# Fitting a minibinder to a YbhB/YbcL family protein

A site built mostly from loops, with aromatic rings among amides and charged groups, poses a chemical problem: a binder must cover nonpolar surface while compensating the polar groups it takes out of water. Here that site belongs to a YbhB/YbcL family Raf kinase inhibitor-like protein from an Alphaproteobacteria bacterium.

Target sequence: MRALILGAALAAAATPALAEFKLSSTNVKSGSPMAMAQVLGSCNGQNVSPALTWSGEPAGTQSFALTMVDTDAQNGRGWWHWSVFNIPASVHALAAGAGSEGSKDLPAGAIQGRTDFGFSHYGGPCPPASDHAHHYEITIYALKVQSLPLGETASGAQVGRSLGANTLATAKIVGRYGRSK

Starting 72-residue minibinder: MKEEFSVGEGIIEELSEEDYKELIEVLKKKFSPEQIEELKKIKFDDKKAMEKNAALMFDFAEVAEDVRVKKK

A model of the two together, with the target as the first chain:
């Protein structure tokens, strides 16, 4: 009497699911026009910073930073509309308006840098009326350090240099905004 | 001469004396005298004035950059 022994061990090697680092917003759909809610107050907007969520950061992420830059401004030199750094690694969202003047909704330990407007809070889109719609890159940075050695007076250039030295990964969305002539 | 404007200081500091003189002439053509006086009054320690005038500051900085790169 021969018993058939089927000794096939199915080793399903689970491939590690590497989550893609992603940024999304209920207020800004990438490639789409930004709403008046996000537009600068002196351009008749509400200056409400967009709600943002992110996920899939690499292992070793110790903090996040977030920026919004008008990449069409100043012949491509750019205009820094918003920077937020020292966002704790446990935080994966900013509420709508978290970066607006007077907000209490920034995560504990997070700092807003100085925009190219000179103030240290969110400044919405306000491109020249004679120009085409500008592109506003909103970027989340996964950082290998817990904090940047910067304060609320840090310029866009200072923030950018510190990001360049410490970034593990980025994800971005791009809003557009143009004014009527 | 260059000390008249706090706004756009980084760009203005990069201008030659000749380009700064050109900037002043372009400003007179593109802005009202009232707007030019408002720009001169804005200081970095006046957060309310900067926010109130942020669109004007941006328009000024665009003109100053255009002069710096010889784009008129």
């Amino acid at each position: 009497m021969r018993a058939l022994i089927l000794g096939a061990a199915l080793a399903a090697a689970a491939t590690p699911a590497l989550a893609e680092f992603k940024l999304s917003s209920t207020n800004v759909k990438s490639g789409s026009p930004m709403a008046m809610a996000q537009v600068l107050g002196s351009c008749n907007g509400q200056n409400v910073s967009p709600a943002l969520t992110w996920s899939g950061e690499p292992a070793g992420t110790q903090s996040f930073a977030l920026t919004m830059v008008d990449t069409d401004a100043q012949n491509g030199r750019g205009w820094w509309h918003w920077s937020v750094f020292n966002i704790p690694a446990s935080v994966h969202a900013l509420a709508a308006g978290a970066g607006s003047e007077g907000s209490k909704d920034l995560p504990a330990g997070a700092i807003q840098g100085r925009t190219d407007f000179g103030f240290s809070h969110y400044g919405g889109p306000c491109p020249p009326a004679s120009d085409h719609a500008h592109h506003y890159e909103i970027t989340i940075y996964a950082l290998k350090v817990q904090s940047l050695p910067l304060g609320e007076t840090a310029s866009g250039a200072q923030v950018g240099r510190s990001l360049g030295a410490n970034t593990l990964a980025t994800a971005k969305i791009v809003g557009r905004y143009g004014r009527s002539k | 001469m260059k000390e008249e404007f706090s706004v756009g200081e980084g760009i203005i500091e990069e201008l030659s004396e000749e380009d700064y003189k050109e900037l002043i002439e372009v400003l007179k053509k593109k802005f009202s005298p009232e707007q030019i006086e408002e720009l001169k009054k804005i200081k970095f320690d006046d957060k309310k004035a900067m926010e109130k005038n942020a669109a004007l500051m941006f328009d000024f900085a665009e003109v100053a950059e255009d002069v710096r790169v010889k784009k008129k």

All structures and outcomes below are computational predictions, untested at the bench. Each mutant is made from, and compared with, the running best, initially the starting design. Residues belong to the binder unless marked as the target's.

## Mutant 1: p.Phe58Gln and p.Glu62Gln

Both positions lie in helix 4. Phe58 nestles among target Ala73, Trp79, Cys126, Pro127 and Pro128, while Glu62 touches target Ala73 and hydrogen-bonds to the backbone of target Gln74. Predicted affinity decreases. The mutant cannot be placed reliably, perhaps because an amide suits the ring's nonpolar surroundings poorly.

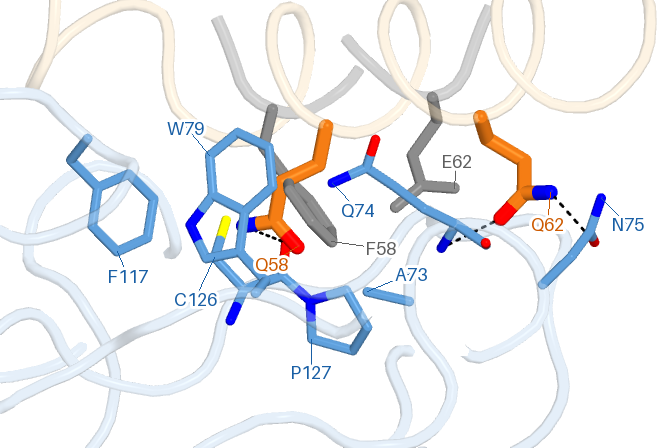
Substitutions p.Phe58Gln and p.Glu62Gln, with old side chains gray, new ones orange, and target residues including Gln74 and Trp79 blue. The close-ups each come from a single predicted structure, whose polar contacts are dashed; the text goes by what most predictions agree on, which may be fewer bonds.

## Mutant 2: p.Ala61Tyr and p.Arg68Glu

In helix 4, Ala61 rests against target Trp79, and Arg68 sits near the like charge of target Arg77. The pair is computed to be unfavorable. No dependable binding geometry emerges. Crowding by tyrosine may outweigh any benefit of the charge reversal.

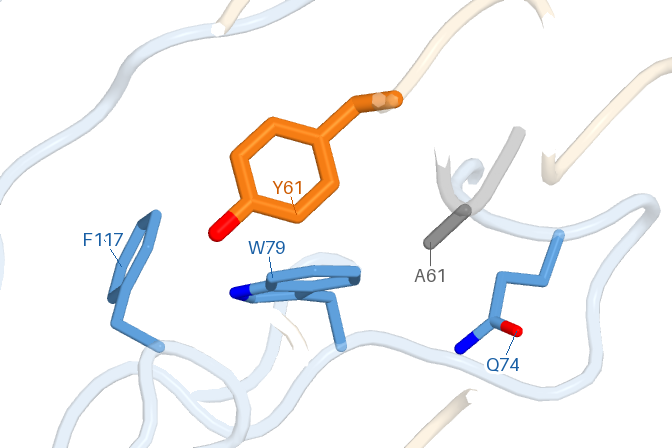
Substitution p.Ala61Tyr beside target Gln74, Trp79 and Phe117.

## Mutant 3: p.Phe44Tyr and p.Arg68Val

Phe44, in a loop, has no steady target contact, while Arg68 neighbors target Arg77. Predicted binding is weaker. The mutant's placement is uncertain, so contacts offer no explanation, although valine generally suits helices less well than arginine.

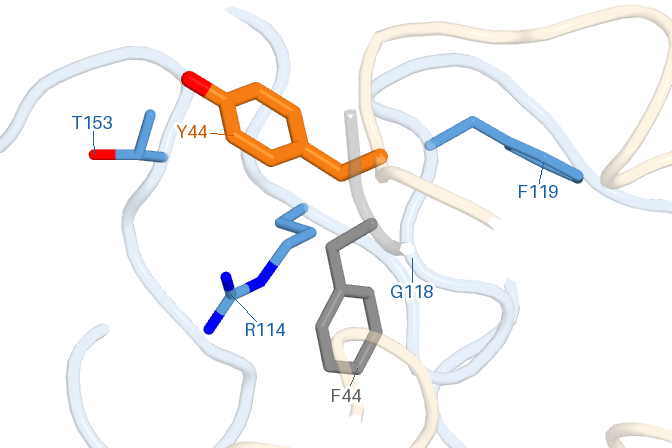
Substitution p.Phe44Tyr with target Arg114, Gly118 and Phe119.

## Mutant 4: p.Phe58Leu and p.Asp59Val

Phe58 lies against target Trp79 and its nonpolar neighbors, whereas Asp59 only grazes target Pro128. Predicted affinity falls, leaving the starting design as the running best. The new contacts are unresolved. Leucine may fill the ring's space incompletely, or valine may unsettle the helix.

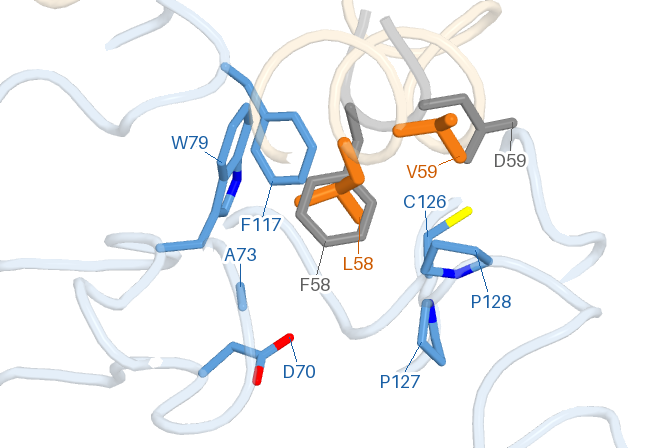
Substitutions p.Phe58Leu and p.Asp59Val near target Trp79 and Pro128.

## Mutant 5: p.Phe44Ser and p.Asp66Asn

Phe44 has no lasting target partner, and Asp66, in helix 4, hydrogen-bonds to target Asn75. Predicted affinity rises sharply, and this mutant becomes the running best.

Neither new residue holds a target contact. Elsewhere, Glu51 gains packing against target His121, and Glu62 trades packing on target Gln74 for another hydrogen bond to it, while approaching the like charge of target Asp131. The benefit appears indirect and cannot be assigned to either substitution.

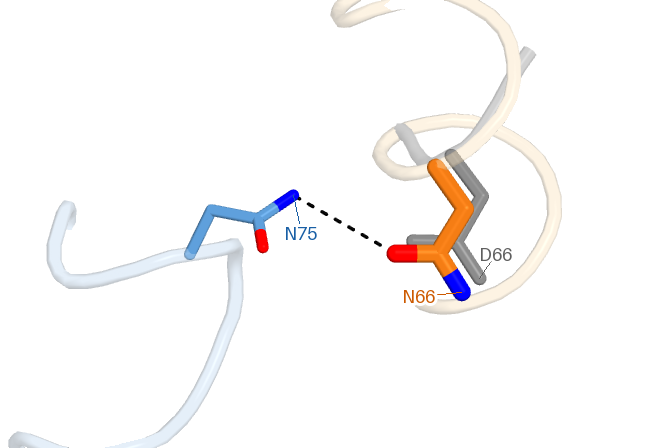
Substitution p.Asp66Asn beside target Asn75.

## Mutant 6: p.Met50Arg and p.Glu62Gln

Met50, in helix 4, covers target Gly118. Glu62 touches target Ala73 and Pro128 and hydrogen-bonds to target Gln74. The pair is expected to reduce affinity greatly.

Arg50 hydrogen-bonds to the backbone of target Phe117, but Gln62 keeps only the bond to target Gln74's backbone. Ala55 and Ala61 also lose backbone hydrogen bonds to the target, suggesting a less well seated helix.

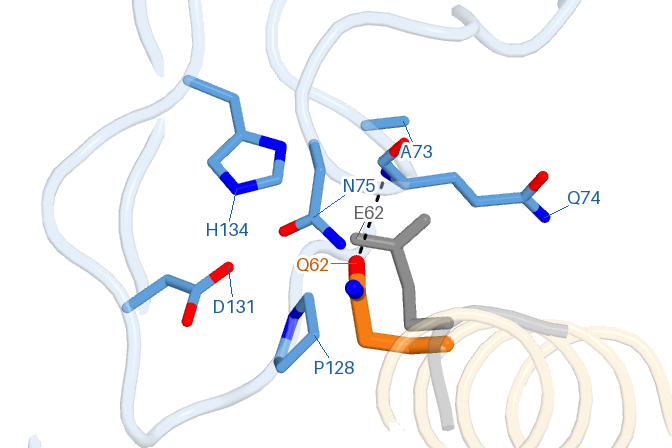
Substitution p.Glu62Gln near target Ala73, Gln74 and Asp131.

## Mutant 7: p.Lys47Leu and p.Glu65Val

Early in helix 4, Lys47 lies on target Gly118 and Phe119, near positive target Arg114. Farther along, Glu65 touches target Gln74 and Asn75 and forms a salt bridge with target Arg77. Predicted binding is much weaker. No reliable complex results, and the missing salt bridge is one plausible cause.

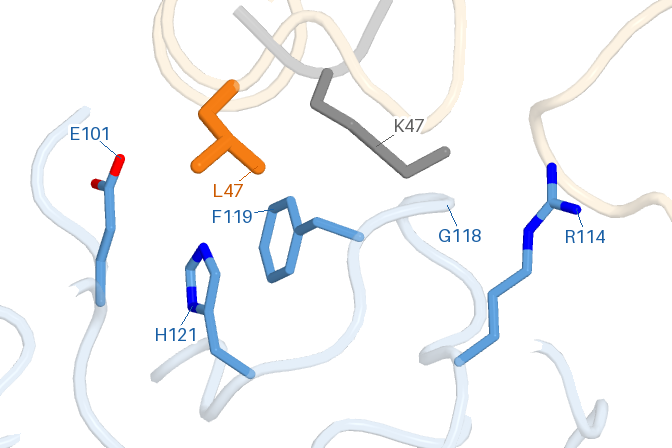
Substitution p.Lys47Leu among target Glu101, Arg114 and Phe119.

## Mutant 8: p.Lys47Glu and p.Ala61Val

Lys47 sits near target Arg114. Ala61 touches target Trp79 and shares a backbone hydrogen bond with target Gln74. Predicted affinity falls steeply.

Glu47 forms a salt bridge with target Arg114, and Val61 contacts target Gln74 and Trp79 but lacks the hydrogen bond. Glu51 also loses target His121. An attractive new charge pair apparently cannot pay for the rearrangement around it.

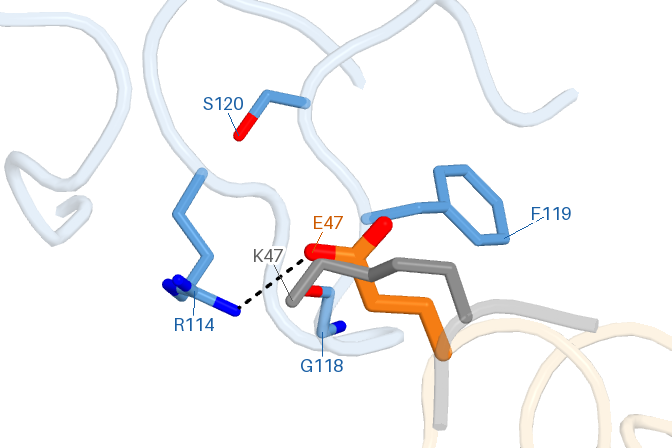
Substitution p.Lys47Glu beside target Arg114, Gly118 and Phe119.

## Mutant 9: p.Phe58Gln and p.Glu62Gln

This pair now meets a background carrying Ser44 and Asn66. Phe58 still occupies its nonpolar patch, and Glu62 bonds to target Gln74. The change is computed to be strongly unfavorable. Again no trustworthy placement emerges, consistent with a need for the ring, the carboxylate or both.

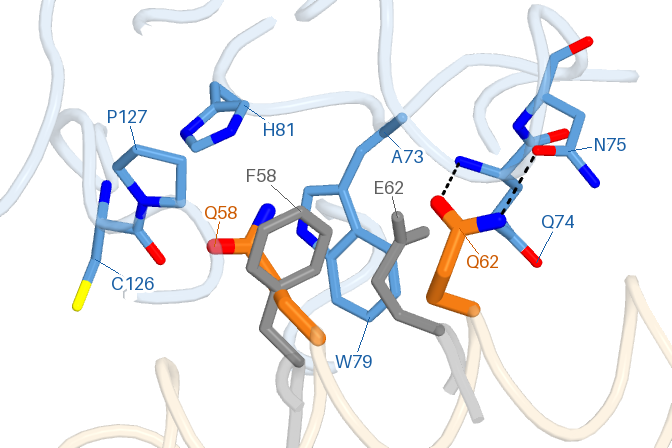
Substitutions p.Phe58Gln and p.Glu62Gln with target Gln74, Trp79 and Cys126.

## Mutant 10: p.Lys47Ser and p.Phe58Tyr

Lys47 contacts target Gly118 and Phe119, and Phe58 meets the patch around target Trp79. Predicted affinity decreases markedly.

Ser47 only brushes the target. Tyr58 retains the ring's packing and adds hydrogen bonds to target Asp70 and His81, but Ala61 and Glu62 lose bonds to target Gln74. The hydroxyl may be costly to bury or may shift the helix, and shortening residue 47 could also matter.

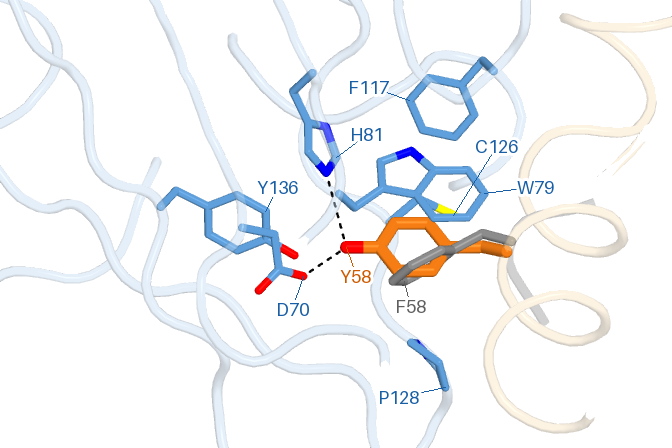
Substitution p.Phe58Tyr among target Asp70, Trp79 and His81.

## Mutant 11: p.Met57Ile and p.Asn66Asp

In helix 4, Met57 leans on target Phe117, while Asn66 has no persistent target contact. Predicted affinity increases, and both substitutions enter the running best.

Ile57 lies against target Trp79 instead, possibly a better fit, and Asp66 finds no steady partner. Restoring aspartate suggests that Asn66 is not essential to the earlier gain.

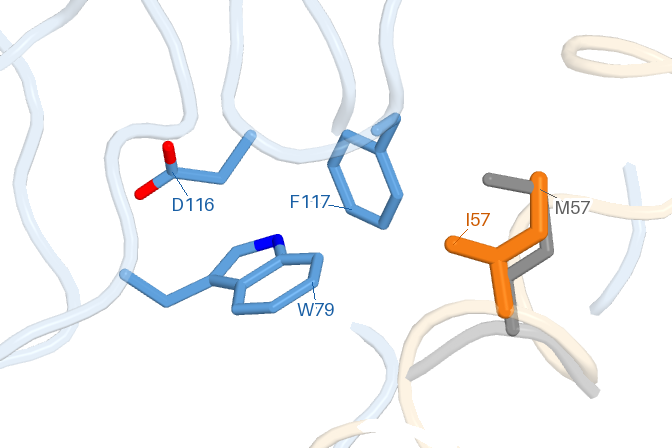
Substitution p.Met57Ile with target Trp79, Asp116 and Phe117.

## Mutant 12: p.Lys47Ser and p.Glu62Asp

Lys47 now hydrogen-bonds to the backbone of target Gly118 and touches target Phe119, while Glu62 engages target Ala73 and Gln74. Predicted binding is far weaker. The binder's position is uncertain. Both replacements are shorter, and aspartate preserves the charge, so lost reach is a reasonable suspect.

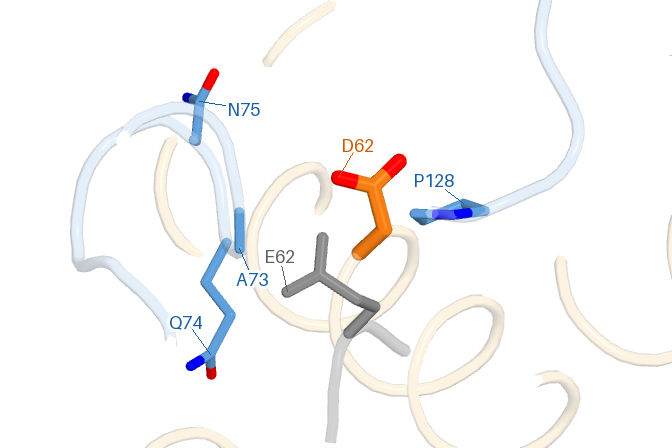
Substitution p.Glu62Asp near target Ala73, Gln74 and Asn75.

## Mutant 13: p.Met50Gln and p.Asn53Ala

Met50 rests on target Gly118, and Asn53, a helical turn away, has no steady target contact. These substitutions are expected to reduce affinity substantially. Without a dependable complex, lost nonpolar packing at position 50 is only a tentative explanation.

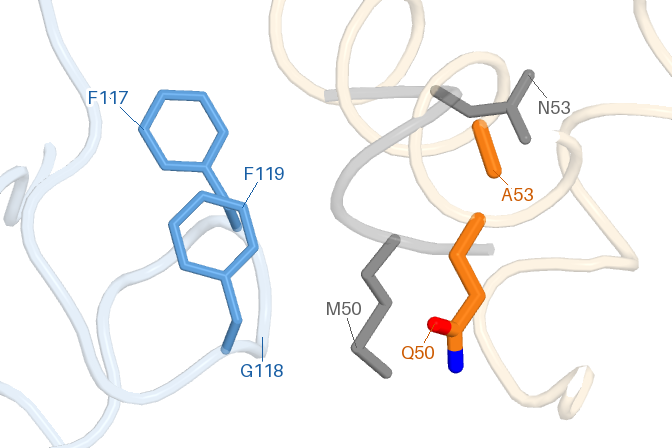
Substitutions p.Met50Gln and p.Asn53Ala, overlaid on the earlier design's pose, near target Phe117, Gly118 and Phe119.

## Mutant 14: p.Met50Asn and p.Glu65Thr

Met50 covers target Gly118, and Glu65 pairs with target Arg77. Predicted affinity falls considerably.

Asn50 touches target Phe117 instead, while Thr65 hydrogen-bonds to target Gln74. These contacts probably fail to replace the nonpolar cover and the salt bridge.

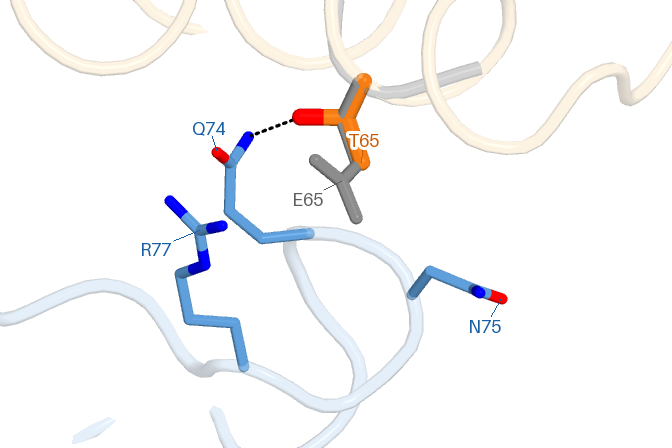
Substitution p.Glu65Thr beside target Gln74, Asn75 and Arg77.

## Mutant 15: p.Glu51Met and p.Glu62Ala

Glu51 lies against target Phe119 and hydrogen-bonds to target His121, while Glu62 bonds to target Gln74. Each also sits near a target acid, Glu101 and Asp131 respectively. The pair is computed to be highly unfavorable. No clear binding geometry remains, suggesting that the hydrogen bonds together outweigh the repulsion.

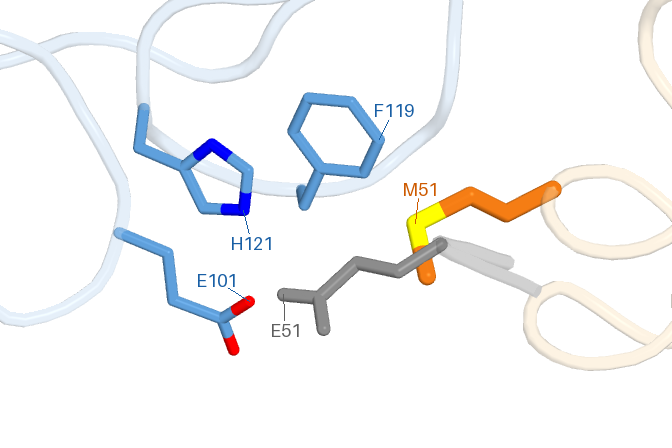
Substitution p.Glu51Met among target Glu101, Phe119 and His121.

## Mutant 16: p.Met50Leu and p.Asn53Tyr

Met50 contacts target Gly118, and Asn53 lacks a regular target partner. Predicted binding is stronger, making this the running best.

Leu50 keeps the contact, and Tyr53 gains no steady one. Lys47 moves from target Phe119 to target Glu101, and Ile57 leaves target Trp79. The contacts do not clearly explain the gain, though leucine may offer similar packing with less flexibility.

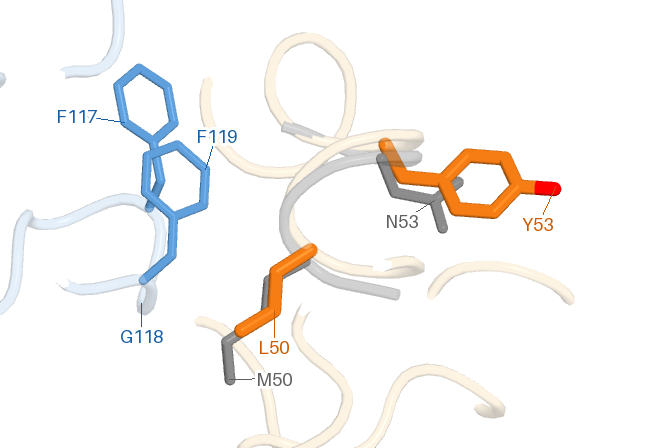
Substitutions p.Met50Leu and p.Asn53Tyr near target Phe117, Gly118 and Phe119.

## What this target wants from a binder

Mutant 16 is the overall best, with much stronger predicted binding than the start. It carries p.Phe44Ser, p.Met50Leu, p.Asn53Tyr and p.Met57Ile.

Final sequence: MKEEFSVGEGIIEELSEEDYKELIEVLKKKFSPEQIEELKKIKSDDKKALEKYAALIFDFAEVAEDVRVKKK

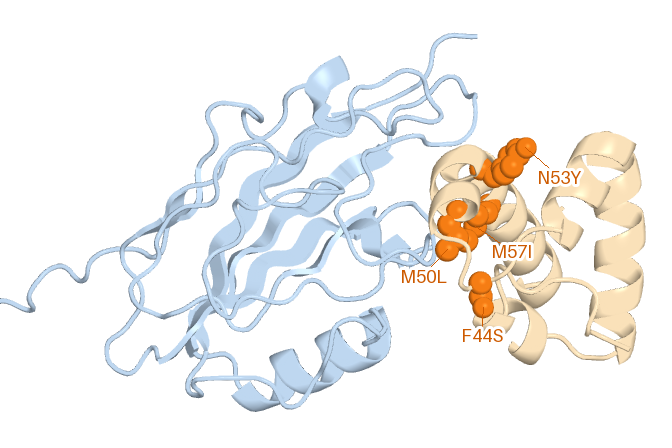
The final complex, with the target pale blue, the binder pale orange, and side chains that differ from the start as orange spheres.

The predictions favor an interface carried by helix 4, although paired substitutions leave each position's preference an inference. At its center, Phe58 supplies a nonpolar ring for target Ala73, Trp79, Pro127 and Pro128. Small residues sit close alongside: Ala54 against target Leu40, Phe117 and Phe119, Ala55 against target Ser42, and Ala61 against target Trp79. Position 50 favors a nonpolar side chain over target Gly118.

Around this center, the predictions favor long charged side chains. Glu51 and Glu62 hydrogen-bond to target His121 and Gln74 respectively. Lys47 pairs with target Glu101, and Glu65 pairs with target Arg77, as does Glu14 from helix 1.

They disfavor mutants that replace Phe58, enlarge Ala61, make position 50 polar, or give up Lys47, Glu51, Glu62 or Glu65. Even a new hydrogen bond or salt bridge can accompany weaker predicted binding when established contacts are lost along the helix.